# Substitutions in a nanobody against Acinetobacter TusB

The nanobody covered a surface formed by a helix, a nearby strand and adjoining loops of the sulfurtransferase complex subunit TusB from Acinetobacter. All structures were predicted, and every statement about binding was computed from their interfaces rather than measured.

Target sequence: MLISTLFLIQSDYSSASTKLVQLQPLLQCSDSVVLMGDAVLHAQHDALQHVERLYVLDTDAALLTPQLPTHIQVISYAQFADICLAHTRCMSIK

Starting nanobody: QVQLVESGGGLVQAGDSLRLSCAASGLTFDPLIMGWFRQAPGREREFVASIMNGETLYYGTDSVKGRFAISRDNAKNTMYLQMNSLKPEDTAVYYCAALVDVDEDEYWGYWGQGTQVTVSS

Backbone model:
């Protein structure tokens, strides 16, 4: 059975960079990442450049316009709930 | 182990009301997300409504907002979907689902087997 993990990056701004670096070697191609809150300000972080499914909630995306990279998908809460339940598990990175 | 069982579906006429129940076993804490999804034949699964952190309610499309109400009875470990003013386009299999904290900062998703709702004109 394939394990797909949705990583919820809920770290504050100052710690998020370290958490993303620590996360990078653990990411599998089936995994996805959601940046939340102030962590969205790391949207262009090098550790995320290989993440195929990178999401930001629409309520957080306002902080990044027009800086939002094109490979990031802005999602609604309804899409977020779908995405959470489409993965085997979710992991909160605080 | 978490198990979710839906009930309350059936055949009704347009304009009727129906209340779906989702009984949860093995769920000792509030899930991060607990909610309802539906899937009509040949269509993708659609988000209907959810309760986040046991408190915040979310509804999917404007077509269900105001007609459907999600609620939960913590004592009975049961979630409800009250569906009023039903329309034929509400015909679908309705699934309950929960995203549950199973370890520190780790959540797993669980789904019920679904209950059929059929609304005739």
């Amino acid at each position: 059975m394939l394990i797909s993990t949705l990583f919820l990056i809920q770290s504050d701004y100052s710690s998020a960079s370290t958490k993303l670096v620590q996360l990078q070697p653990l990411l599998q191609c089936s995994d996805s990442v959601v940046l939340m809150g102030d962590a969205v300000l790391h949207a262009q972080h090098d550790a995320l450049q290989h993440v195929e499914r990178l999401y930001v909630l629409d309520t957080d995306a306002a902080l990044l316009t027009p800086q939002l990279p094109t490979h990031i998908q802005v999602i609604s809460y309804a899409q977020f709930a779908d995405i959470c339940l489409a993965h085997t598990r979710c992991m909160s990175i605080k | 182990q978490v198990q979710l069982v839906e009930s309350g579906g059936g055949l009704v006429q347009a304009g009727d009301s129906l209340r779906l129940s989702c009984a949860a076993s093995g769920l000792t804490f509030d899930p991060l997300i607990m909610g309802w999804f539906r899937q009509a034949p040949g269509r993708e699964r659609e988000f209907v409504a959810s309760i986040m952190n046991g408190e915040t309610l979310y509804y999917g499309t404007d077509s269900v907002k105001g007609r459907f109400a999600i609620s939960r009875d913590n004592a009975k470990n049961t979630m409800y979907l009250q569906m009023n003013s039903l329309k034929p386009e509400d015909t679908a299999v309705y699934y309950c689902a929960a995203l549950v904290d199973v370890d520190e900062d780790e959540y797993w998703g669980y789904w019920g087997q679904g209950t059929q709702v059929t609304v005739s004109s």

Residues are numbered sequentially along each chain, without an antibody numbering scheme. At the start, the binder's CDR1, CDR2 and framework met the target helix from Tyr77 to Leu85, while CDR3 ran along the target strand from Arg89 to Ser92. Each round made one substitution in the incumbent, the best design so far.

## 1. E106I

With E106I in CDR3, computed binding went down sharply. The binder's Glu106 had formed a salt bridge with target Arg89 and rested against Met91, whereas the isoleucine variant could not be placed reliably. Losing the charge pair was a plausible cause, and the starting design stayed.

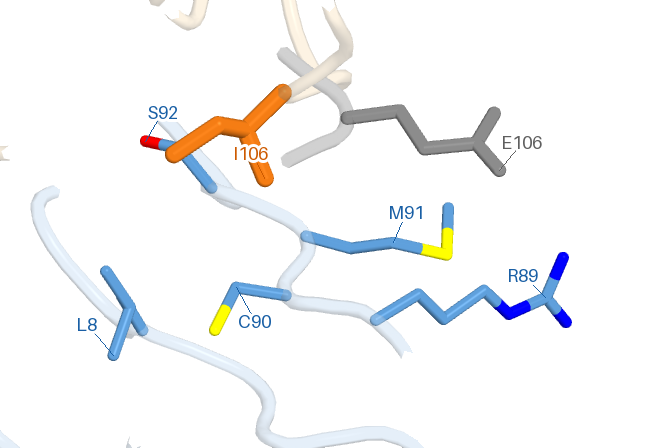
E106I is shown with the old side chain in gray, the new one in orange, and target Leu8, Arg89, Cys90, Met91 and Ser92 in blue. These views use one predicted model apiece and draw its polar contacts as dashes; some don't hold up in repeat predictions, and the text doesn't count them.

## 2. Y107W

The calculation disfavored Y107W in CDR3. Tryptophan kept tyrosine's backbone hydrogen bond and packing with target Cys90, and also reached Ser92. Elsewhere, binder Trp108 met target Ile3, and binder Gly109 gained a backbone hydrogen bond with target Thr88. These added contacts did not explain the decline, and Tyr107 was retained.

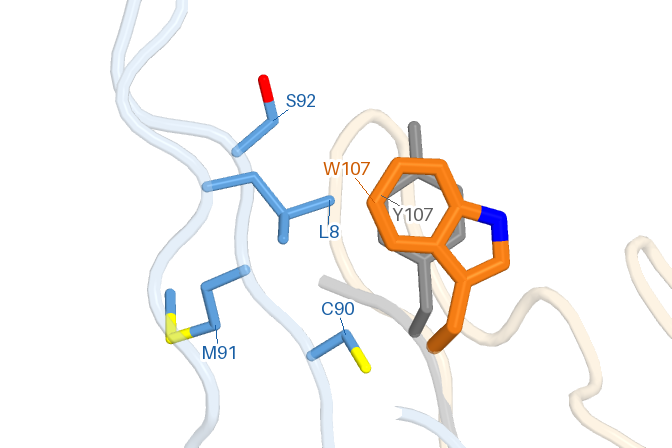
Y107W is shown beside target Leu8, Cys90, Met91 and Ser92.

## 3. L99N

L99N in CDR3 made the nanobody far less likely to bind, by the model. Leucine had lain against target Cys84 and Cys90, and with asparagine no dependable arrangement emerged. A polar amide probably suited this largely nonpolar patch poorly. Leu99 stayed.

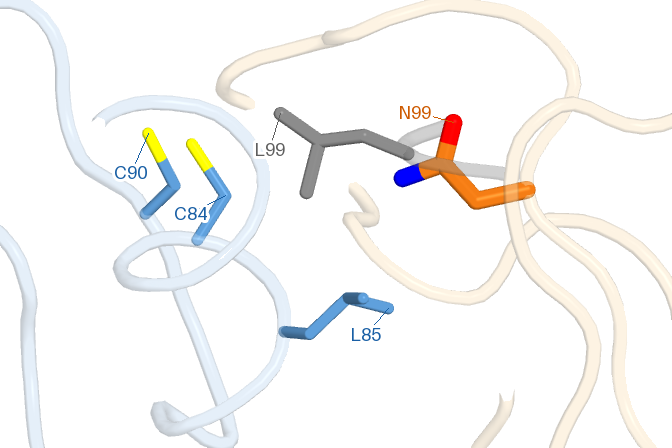
L99N appears with target Cys84, Leu85 and Cys90.

## 4. G109T

Computed binding went up with G109T in CDR3, which became part of the incumbent. Glycine had only grazed target Leu85 and Thr88. Threonine packed against Leu85, hydrogen-bonded to the His87 backbone and paired its own backbone with that of Thr88. Its methyl and hydroxyl groups may have suited a spot offering both a nonpolar side chain and exposed backbone.

The surrounding contacts shifted too. Binder Ile33 gained target Leu85 as binder Ala97 and Trp111 lost their packing on it, binder Phe47 traded target Ala81 for Asp82, and binder Tyr58 reached target Ala78.

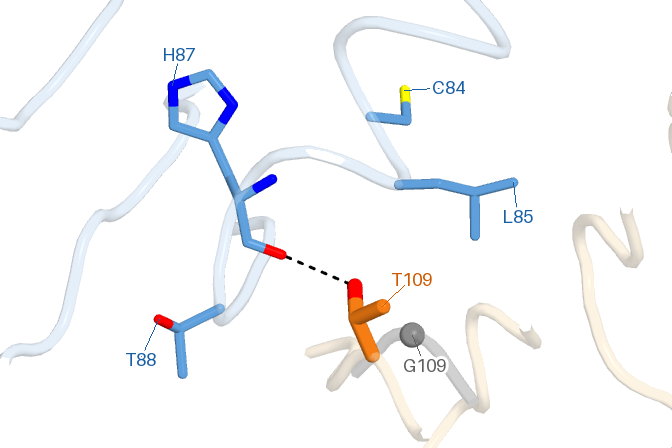
G109T is drawn with target Cys84, Leu85, His87 and Thr88.

## 5. D105N

D105N in CDR3 left computed binding about level and was not adopted. Asparagine preserved aspartate's backbone hydrogen bond and packing with target Ser92, but gave up the salt bridge and packing with Lys94. That charge pair apparently contributed little, as often happens where water competes for charged groups.

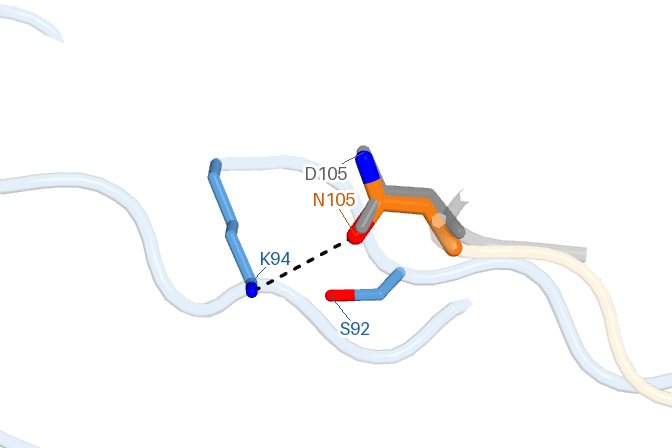
D105N is shown near target Ser92 and Lys94.

## 6. M52F

By the model, M52F in CDR2 was less likely to bind. Methionine had touched target Tyr77, Phe80 and Ala81, while phenylalanine reached only Tyr77, although binder Ala97 regained target Leu85. The flexible methionine presumably followed the helix surface better than a rigid ring, and it was kept.

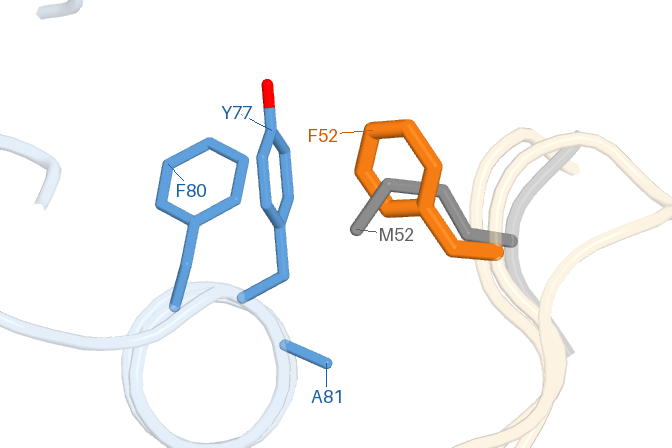
M52F appears beside target Tyr77, Phe80 and Ala81.

## 7. E106K

The CDR3 charge reversal E106K was strongly disfavored by the calculation and discarded. Lysine still lay against target Met91, and binder Thr109 added packing with target Thr88, but the salt bridge to target Arg89 was gone. Together with the isoleucine result, this suggested that the position needed a negative charge opposite the arginine.

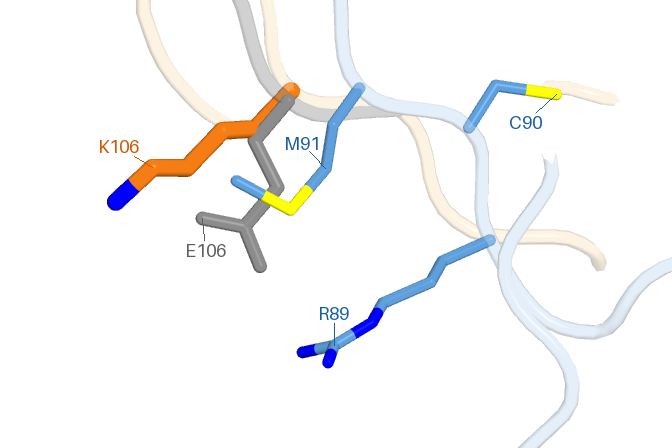
E106K is drawn with target Arg89, Cys90 and Met91.

## 8. A97L

Computed binding went down with the framework substitution A97L, so alanine stayed. Leucine turned a marginal contact with target Leu85 into packing, and binder Thr109 settled against target Thr88, but binder Met52 lost target Tyr77. The extra bulk may have disturbed the fit farther along the helix.

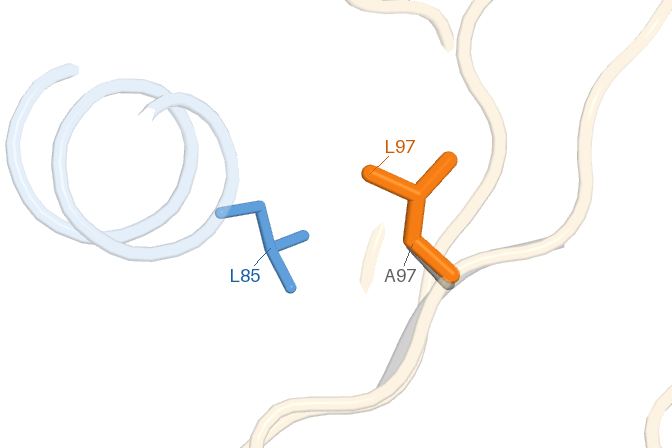
A97L is shown next to target Leu85.

## 9. W108R

W108R in CDR3 left the design much less likely to bind, by the model. Tryptophan had covered target Thr88 and Arg89, which arginine scarcely reached. Binder Asp105 also lost its packing with target Lys94, and a salt bridge from binder Arg45 to target Asp82 did not compensate. Removing a broad ring and putting positive charge near Arg89 could both have hurt. Trp108 remained.

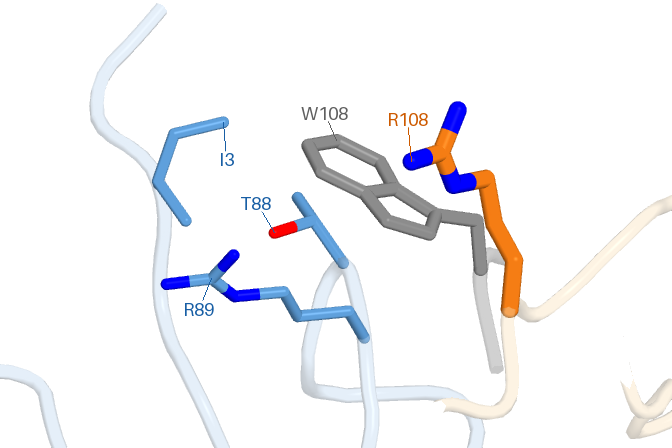
W108R appears with target Ile3, Thr88 and Arg89.

## 10. L99A

Computed binding fell steeply with L99A in CDR3, and the incumbent stood. Leucine had been in contact with target Cys90, while the alanine variant gave no trustworthy complex. Since both a polar and a small replacement fared badly, the position seemed to require nonpolar bulk.

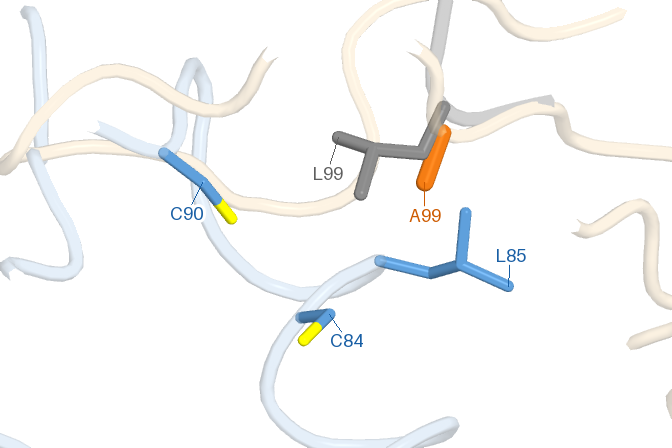
The L99A variant is laid onto the earlier design's pose, with target Cys84, Leu85 and Cys90.

## 11. T56S

The calculation favored T56S in CDR2, and it was carried forward alongside G109T. Neither threonine nor serine, which is one methyl group smaller, made a consistent contact with the target. The contacts therefore left this gain unexplained.

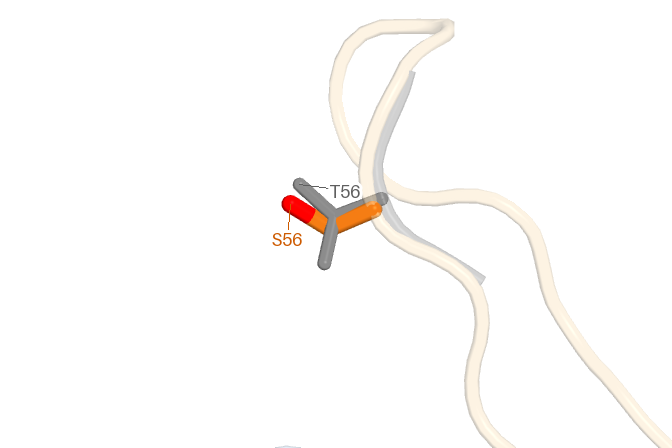
T56S is shown with no target residue close enough to be drawn.

## 12. S50D

S50D in CDR2 lowered computed binding and was dropped. Serine had only brushed target Ala81 in the incumbent. Aspartate made a hydrogen bond to the backbone of target Asp82, while binder Met52 lost target Ala81. Placing a carboxylate near an acidic residue may have cost more than the new bond returned.

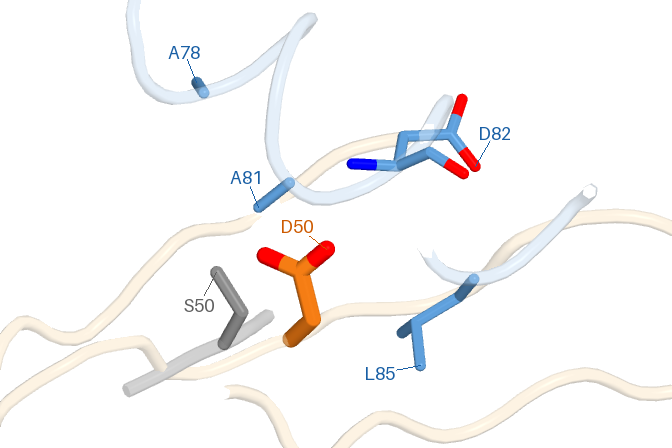
S50D is drawn with target Ala78, Ala81, Asp82 and Leu85.

## 13. D105T

D105T in CDR3 was disfavored by the calculation, leaving aspartate in place. Threonine held the backbone hydrogen bond and packing with target Ser92 but lost both interactions with Lys94, while binder Phe47 gained target Ala78. Asparagine had given up Lys94 with no clear penalty, so threonine's branched shape was a likelier cause than the missing charge, though the contacts did not establish this.

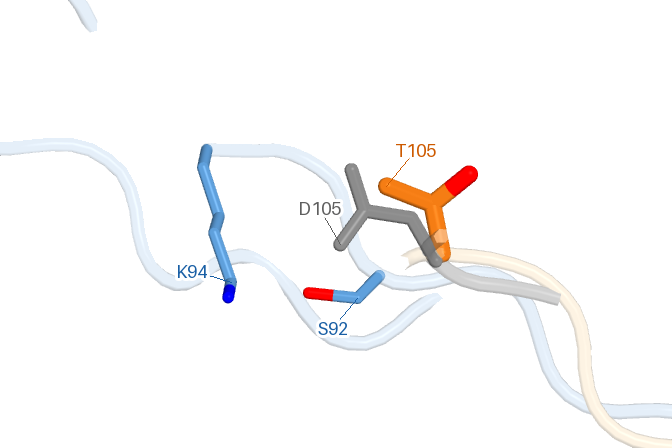
D105T appears beside target Ser92 and Lys94.

## 14. L32W

With L32W in CDR1, the nanobody was more likely to bind, by the model, and this variant became the incumbent. Leucine had made no persistent target contact, whereas tryptophan reached target Leu8 on a strand and Phe80 on the helix. The large indole ring probably spanned the gap to a hydrophobic patch beyond leucine's reach.

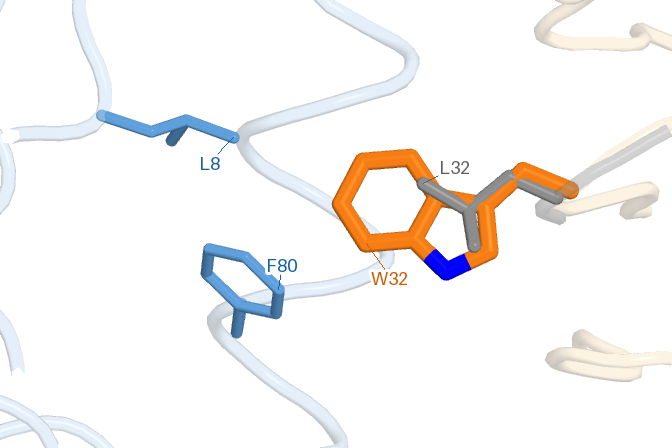
L32W is shown with target Leu8 and Phe80.

## 15. D105N

Tried again in the updated incumbent, D105N left computed binding essentially unchanged and was not kept. This CDR3 position once more retained its backbone bond and packing with target Ser92 while losing its hold on Lys94, supporting the inference that this salt bridge was dispensable.

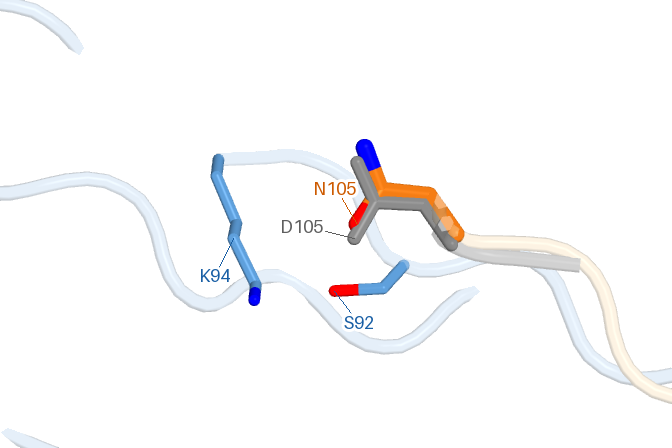
D105N is drawn next to target Ser92 and Lys94.

## 16. Y58H

Computed binding went down with Y58H in CDR2, so tyrosine remained. Both rings rested on target Tyr77 and Ala78, and the variant added a contact between binder Leu99 and target Cys84. The contacts did not account for the loss, although the smaller, more polar histidine may have covered the helix less well.

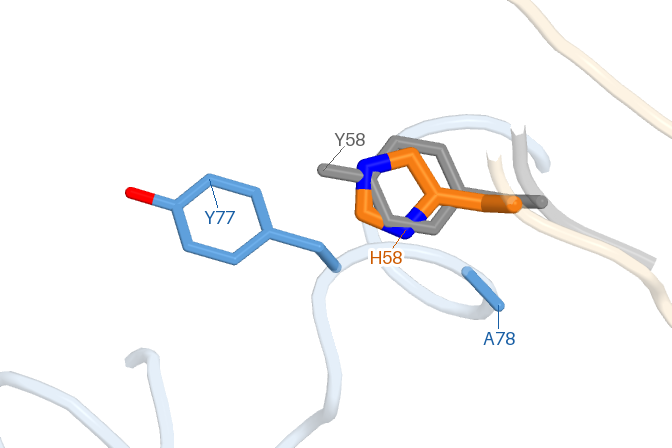
Y58H appears with target Tyr77 and Ala78.

## The final design and what the predictions favored

The best design combined L32W/T56S/G109T. It had a confidently predicted interface and was far more likely to bind than the starting nanobody, by the model.

Final nanobody: QVQLVESGGGLVQAGDSLRLSCAASGLTFDPWIMGWFRQAPGREREFVASIMNGESLYYGTDSVKGRFAISRDNAKNTMYLQMNSLKPEDTAVYYCAALVDVDEDEYWTYWGQGTQVTVSS

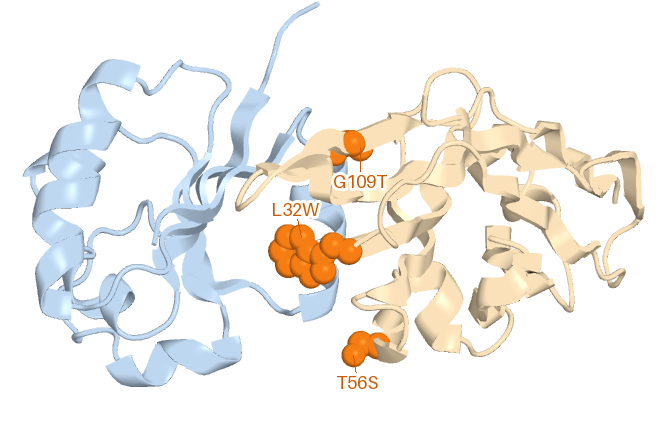
The whole final complex is shown with the target in pale blue, the binder in pale orange and the side chains of L32W/T56S/G109T as orange spheres.

Along the target strand and its neighboring loop, the predictions favored a CDR3 that paired backbone to backbone, with binder positions 105, 107 and 109 meeting target Ser92, Cys90 and Thr88. The most sensitive binder side chains tested were the nonpolar Leu99 against target Cys90, the acidic Glu106 opposite target Arg89, and the aromatic Trp108 over target Thr88 and Arg89. Threonine was preferred to glycine at binder position 109, while 105 accepted aspartate or asparagine.

On the helix side, they favored a large aromatic at binder position 32 reaching target Leu8 and Phe80, a flexible methionine at 52 and tyrosine at 58. Serine at 56 helped for no evident reason. Binder Ile33, Phe37 and Phe47 also covered the helix but were never varied.

The predictions weighed most heavily against removing the binder's negative charge at 106, putting a small or polar residue at 99, or replacing the ring at 108 with arginine. They also disfavored aspartate at 50, histidine at 58, threonine at 105 and extra bulk at 52, 97 or 107, even when new contacts appeared.